# Tuning a nanobody interface against O13800

The target was the protein with UniProt accession O13800.

Target sequence: MNQVTQFSGNSANLMLYWILKSYYSRFDRIMWIDTLGTFNPAALPLPCLEKTMLVRSFDAQGLKDAVDELESNLKSSEDQAYALCIDSFSNPIGLLMAQGNISFAHAFMMTLGRKCRILTRKFRLAVYLSTSLVYIKQLHLSKPALGNSWPFCLDHSYILEDQQHNKCLVHCNQSRKDLLGCSQLFLLLKGSFTHEYLTIDFYNGTPVSVSSKLHVSPSLYHSSTLNSPS

Starting nanobody, numbered sequentially along the chain: DVQLVESGGGLVQPGGSLRLSCAASGRTFSSYAVGWFRQAPGKEREFIGAISGSGGSTYYAVSEKGRFTISRDNSKNTLYLQMNSLRPEDTAVYYCAAKSTRALTWEEYDYWGQGTLVTVSS

Modelled complex:
């Protein structure tokens, strides 16, 4: 719960809705930062919405200001628990990079990511991010955006691969150390450990069921699913 | 220091729309984060939403399910609240407020207008 978790892919925001739908009773306050203008309140129960602050911020400075606003409302050593959802983290950073100063944009991103991680350690805060995928032609696969340094700001990273018939495969891309991080996500989605990957069924953009499947090595991953079978 | 004057309130039928304005005078309007609050009779003041000084970020209490939109025009020193699909429970005195820093908080505003009454009734 006190961790930074990333979901990458076209359906990544639907995971954010599913997590809140499943866990909103564990949080006293929720901030949703909508950098794309696509927030869908119909995806969440009314009790969840009643504790949610929606922030619409369409550039990197607005994203930083929203995180600073959350920080000013967090209380150290309190019983209150908080969630921060950012949909999408990669879009405003990408726009900043497109302005031409890549070094500044990278420093901005890393500073903000480190801040999010520090806040999860200092307060009872869970941070959930969505990011895009980038296709790597030389490797014939996609990986999460934001480059090689960004994962150091994350505790867990998952890649969502869209499938036919409103299904989505969820692959563990990164856990800080052992398989425990991947197991925590699978527990969240299934209520048990799994050694493969998860298929999530969607209805009107809302996740409604989760099942496991035997690993198929798609071009995206080489074996985040080589986890122990026990 | 800044002075705030709301306008645009009045009687409206359920399902109708209304646009409130808040005119600011005094120091540079773009230096302030500004927001809308409301207070129904006998109830505590309720946060509706806010907008940053630059206008780049807007904040909403989501319970309104997107019926209300906040905007600002810094060239006219004016804050707006567009309210659609009005219901009788939206009847309240509506206040604009400003905070002297660009960072927004949900509860700590330094300057307040006198309010404008909105009545939603058949």
């Amino acid at each position: 719960m006190n961790q930074v978790t990333q979901f990458s892919g076209n359906s990544a925001n639907l995971m954010l809705y599913w997590i809140l739908k499943s866990y909103y009773s564990r949080f006293d306050r929720i901030m949703w930062i909508d950098t794309l203008g696509t927030f869908n309140p119909a995806a969440l129960p009314l009790p969840c919405l009643e504790k949610t602050m929606l922030v619409r911020s369409f550039d990197a400075q607005g994203l930083k200001d929203a995180v600073d606003e959350l920080e000013s409302n967090l209380k150290s050593s309190e019983d209150q628990a908080y969630a921060l959802c950012i949909d999408s983290f990669s879009n405003p950073i990408g726009l900043l990079m497109a302005q031409g100063n890549i070094s500044f944009a990278h420093a901005f991103m890393m500073t903000l990511g480190r801040k999010c991680r520090i806040l999860t350690r200092k307060f009872r805060l869970a941070v959930y991010l969505s990011t895009s995928l980038v296709y790597i032609k030389q490797l014939h696969l996609s990986k999460p955006a934001l480059g090689n340094s960004w994962p150091f700001c994350l505790d867990h990273s998952y890649i969502l691969e869209d499938q036919q018939h409103n299904k989505c495969l969820v692959h563990c891309n990164q856990s800080r150390k052992d398989l425990l991080g991947c197991s925590q996500l699978f527990l969240l989605l299934k209520g048990s450990f799994t050694h493969e990957y998860l298929t999530i069924d969607f209805y009107n953009g809302t996740p409604v069921s989760v099942s496991s499947k035997l690993h198929v090595s798609p071009s995206l991953y080489h074996s985040s699913t080589l986890n122990s079978p026990s | 220091d800044v002075q705030l004057v709301e306008s645009g309130g009045g009687l409206v039928q359920p399902g109708g729309s209304l646009r409130l304005s808040c005119a600011a005078s005094g120091r540079t309007f773009s230096s302030y984060a500004v927001g809308w609050f409301r207070q129904a009779p006998g109830k505590e003041r309720e946060f509706i939403g806010a907008i940053s000084g630059s206008g780049g970020s807007t904040y909403y209490a989501v319970s309104e399910k997107g019926r209300f939109t906040i905007s600002r025009d810094n060239s006219k020193n004016t804050l707006y609240l567009q309210m659609n699909s009005l219901r009788p429970e939206d009847t309240a005195v509506y206040y604009c407020a400003a905070k002297s820093t660009r960072a927004l908080t949900w509860e700590e505003y330094d300057y307040w207008g006198q309010g404008t009454l909105v009545t939603v009734s058949s």

All structures and binding changes described here were predicted by computation, not measured in the lab.

## CDR2 and CDR3

The first design made S57T in CDR2, where the binder's serine hydrogen-bonded to target S57. In simulations, it was predicted to bind less favorably than the template, meaning the best design so far. Threonine kept the bond, but binder Y59, V62 and W106 lost contacts, so the extra methyl may have disturbed the wider fit.

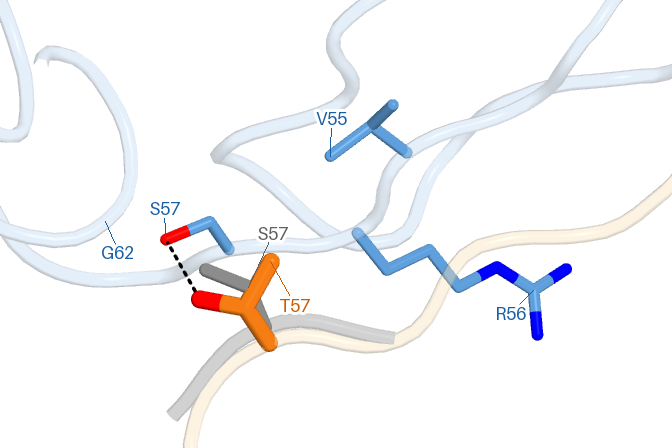
S57T near target V55, R56, S57 and G62, with the old side chain gray, the new one orange and target residues blue. Only one of the repeated predictions is pictured each time, with dashes for its possible hydrogen bonds; the text follows the consensus of the predictions, so the two can differ.

T105W replaced a CDR3 threonine that lay against target E69 and bonded to it through the backbone. Per the model, this probably did not alter affinity, and it was not kept. Tryptophan left E69 for target M31, M53, L70 and N73, apparently an even trade of polar for largely hydrophobic contact.

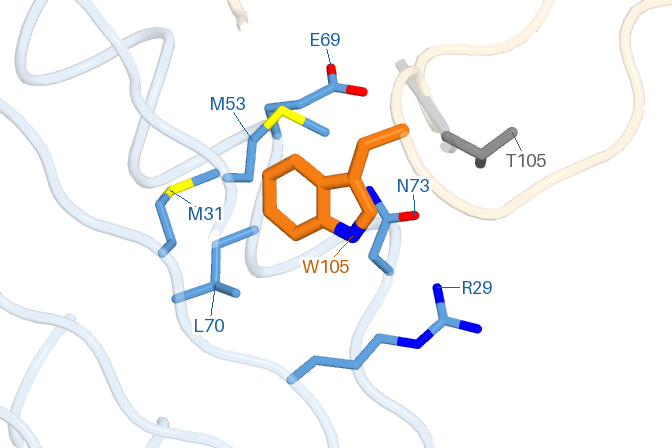
T105W among target M31, M53, E69, L70 and N73, with the old binder overlaid on the new pose.

T58E changed a CDR2 residue whose backbone paired with that of target R56. Set against the template, its predicted binding was slightly superior, and it was carried forward. Glutamate preserved the pairing, formed a salt bridge with R56 and touched target F58. Complementing the arginine's charge plausibly helped.

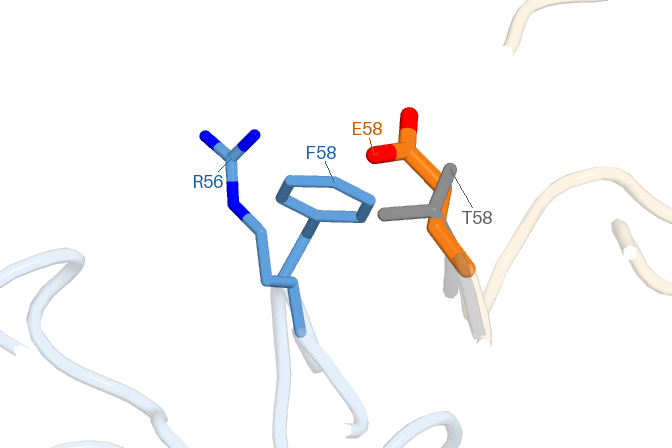
T58E beside target R56 and F58.

In CDR3, T101S/R102G replaced a threonine without lasting contact and an arginine salt-bridged to target D65. The design showed no change in predicted affinity and was set aside. Serine stayed unengaged and glycine only grazed the target, but new hydrogen bonds from binder S54 and A103 to target D65 and E69 may have offset the lost bridge.

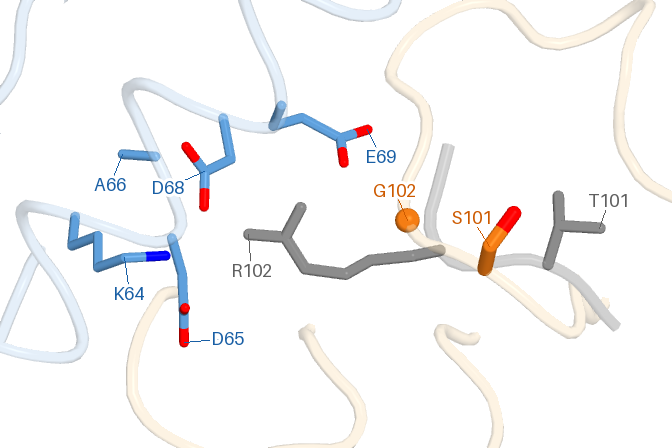
T101S/R102G with target K64, D65, D68 and E69.

S57T was then tried on the template carrying E58, where the serine bonded to target S57 and the backbone of G62. The modelled binder appeared to bind just as tightly, and serine stayed. Threonine gave up those bonds for glancing contacts, which does not explain why it was tolerated this time.

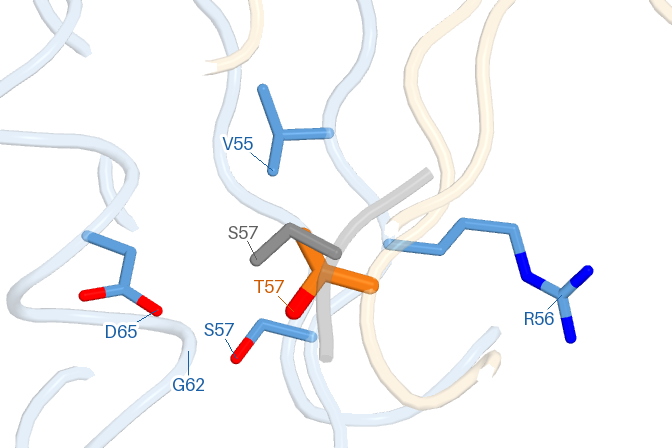
S57T near target V55, R56, S57, G62 and D65.

G55L replaced a CDR2 glycine that brushed target F58. Computationally, the design bound unfavorably compared with the template. Leucine reached target Q61, but binder S57, E58 and Y59 all lost contacts, suggesting that the loop needed glycine's small size or flexibility.

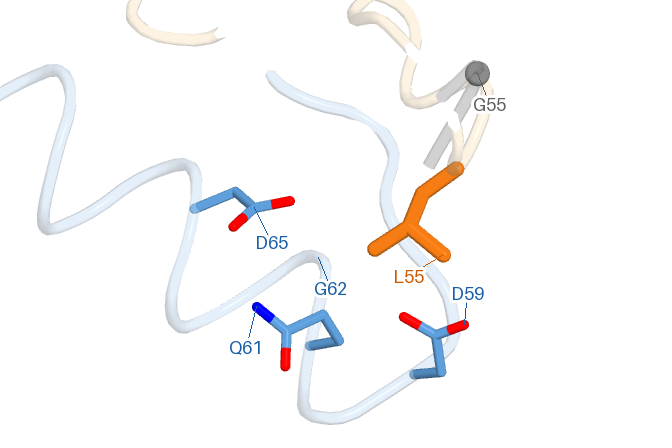
G55L beside target D59, Q61, G62 and D65.

## The framework contacts and flanking loops

V62L/T105W changed a framework valine nestled among target F39, L49, T52 and L54, along with the CDR3 threonine, now only skimming target E69 and N73. In simulations, this design was predicted to bind slightly more favorably, and it became the template. Leucine kept valine's partners, while tryptophan took over target M53 from binder W106. Fuller hydrophobic packing may have helped, but V62L was never tested alone, so the credit cannot be assigned.

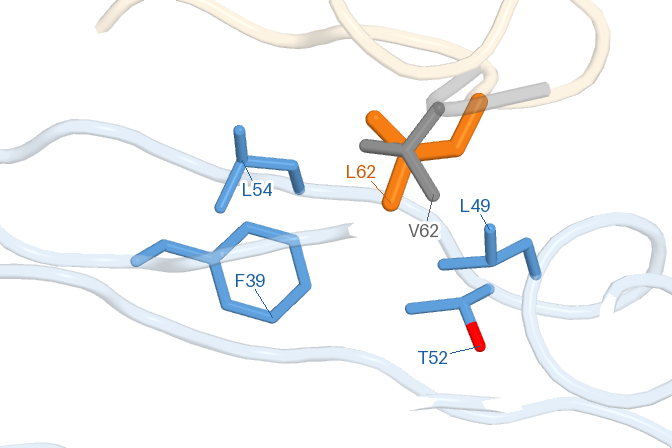
V62L among target F39, L49, T52 and L54.

R102G, by itself, removed an arginine that now rested on target D68 and hydrogen-bonded to S72. Per the model, it probably raised affinity slightly, and it was kept. Glycine made little contact, but binder S54 gained a bond to target D65, and binder W105 reached target N73. Removing bulk perhaps let the loops settle, though the neutral T101S/R102G result suggests that this depended on context.

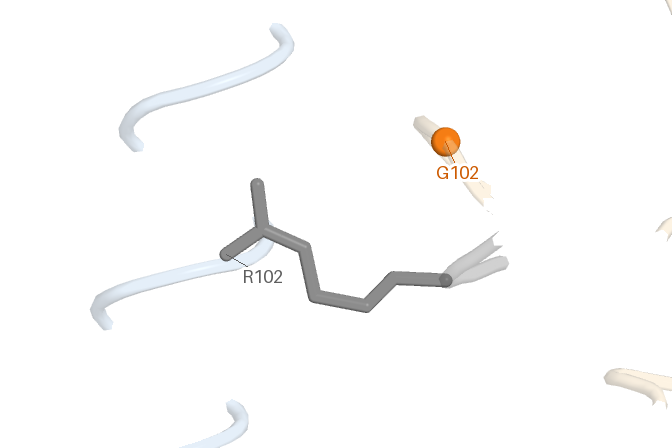
R102G, with the old binder overlaid on the new pose and no target residue near enough to draw.

G56S altered a CDR2 glycine lying loosely along target R56, S57, F58 and G62. Its predicted binding was indistinguishable from the template's, so glycine stayed. Serine met target Q61, but binder E58 lost its salt bridge, possibly cancelling any benefit.

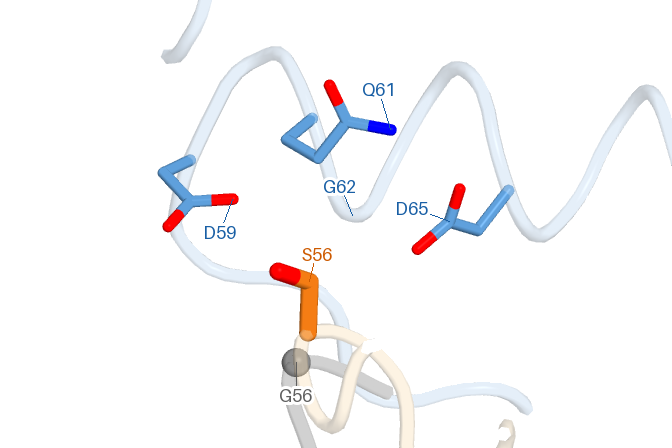
G56S near target D59, Q61, G62 and D65.

K65Y/K99T replaced a framework lysine at the fringe of target P41, L46 and L49, and a CDR3 lysine with no stable partner. The design showed no change in computed affinity and was dropped. Tyrosine lay against target F39, P41 and L54, hydrogen-bonding to R56 and the F39 backbone, while threonine remained unengaged. Binder E58 again lost its salt bridge, so the new contacts may merely have replaced old ones.

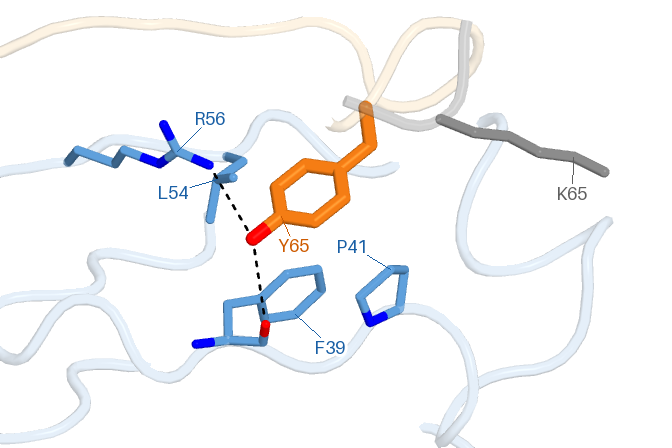
K65Y with target F39, P41, L54 and R56, the old binder overlaid on the new pose.

## The loops along the target helix

A103H changed a CDR3 alanine touching target N73. The modelled binder appeared to hold the target just as tightly, and alanine was retained. Histidine leaned on target S72 and hydrogen-bonded to it, but losses elsewhere, including the bond from binder S54 to target D65, may have balanced that.

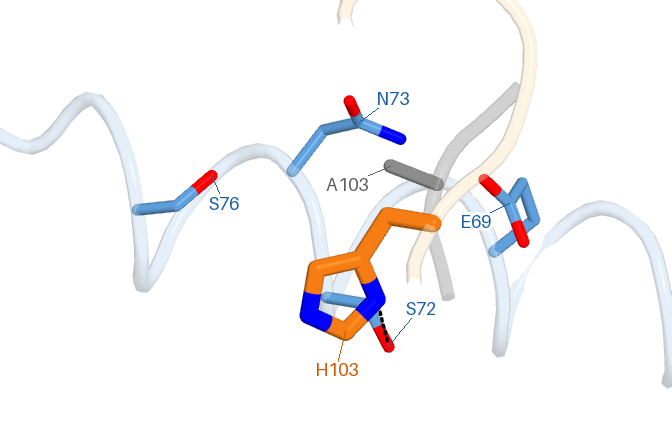
A103H beside target E69, S72, N73 and S76.

S52T/G56S/K99T combined the lightly engaged CDR2 glycine with two positions lacking persistent contact. Computationally, it bound comparably to the template and was not adopted. Binder S56 paired its backbone with target F58, and neither threonine found a partner. Contacts lost by binder S54 and Y60 perhaps offset the new bond.

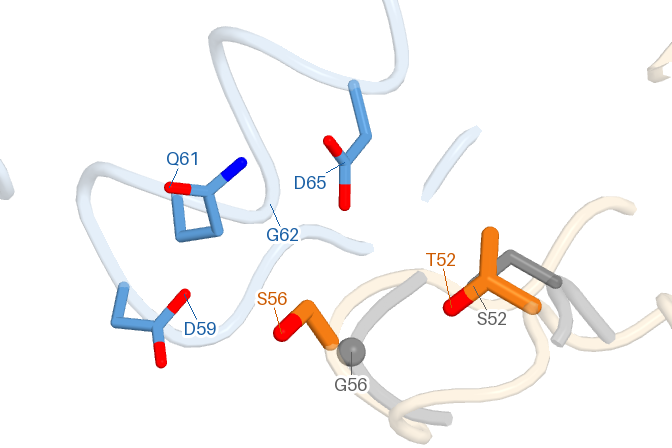
S52T and G56S with target D59, Q61, G62 and D65.

S57T/W106Y replaced the serine bonded to target S57 and G62, and a CDR3 tryptophan that by now only grazed target R29. In simulations, the design was predicted to bind more favorably, and it became the template. Threonine made only passing contacts, whereas tyrosine settled against target R29 and N73. A smaller, more polar ring may suit those neighbors, and S57T alone had never helped, but W106Y was not isolated and the gain belongs to the pair.

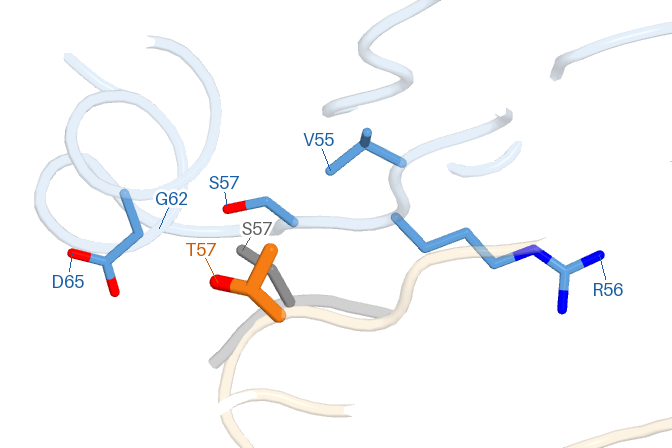
S57T with target V55, R56, S57, G62 and D65.

T57K/A103R changed that loosely held threonine and the alanine, now resting on target S72 and N73. Per the model, it probably lowered affinity, and the template stood. Lysine formed a salt bridge with target D65, while arginine lay along target D68 and E69 and bonded to S72. However, binder Y60, L104 and Y106 lost contacts, suggesting that the long side chains matched the helix's charge at the expense of fit.

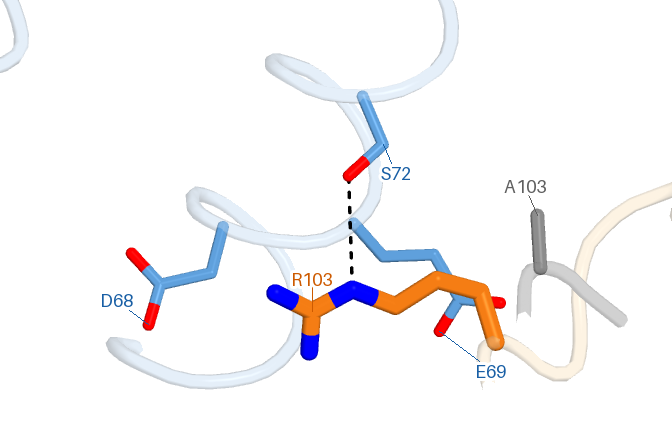
A103R near target D68, E69 and S72, with the old binder overlaid on the new pose.

## The interface as a whole

The best design carried S57T/T58E/V62L/R102G/T105W/W106Y. It was predicted to bind far better than the starting nanobody, with moderate confidence in the modelled interface.

Final sequence: DVQLVESGGGLVQPGGSLRLSCAASGRTFSSYAVGWFRQAPGKEREFIGAISGSGGTEYYALSEKGRFTISRDNSKNTLYLQMNSLRPEDTAVYYCAAKSTGALWYEEYDYWGQGTLVTVSS

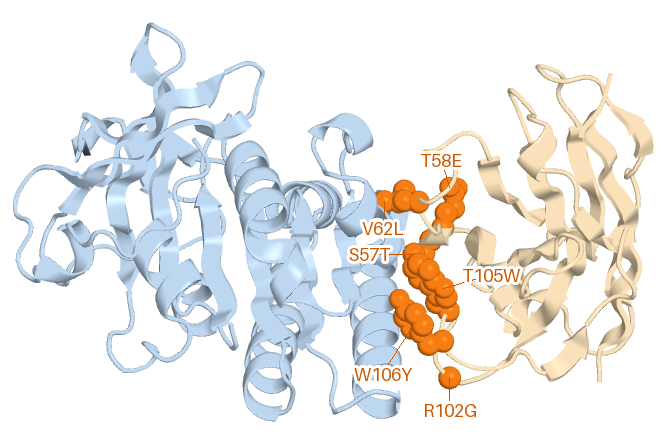
The final complex, with the target pale blue, the binder pale orange and mutated side chains as orange spheres.

The predictions favor a binder that pairs its backbone with the target strand at L54 and R56, through Y60 and an acidic residue at 58. Around that pairing, they favor an aromatic Y59 over target M53, V55 and E69, and an aliphatic residue at 62 against target F39, L49 and L54. In CDR3, the preferred combination has glycine at 102, alanine sufficing at 103, L104 against target E69, tryptophan at 105 over target M53, and tyrosine at 106 against target R29 and N73.

They disfavor leucine's bulk at binder position 55 and long basic side chains placed together at 57 and 103. A new hydrogen bond or salt bridge is not expected to be enough when it displaces contacts already in place.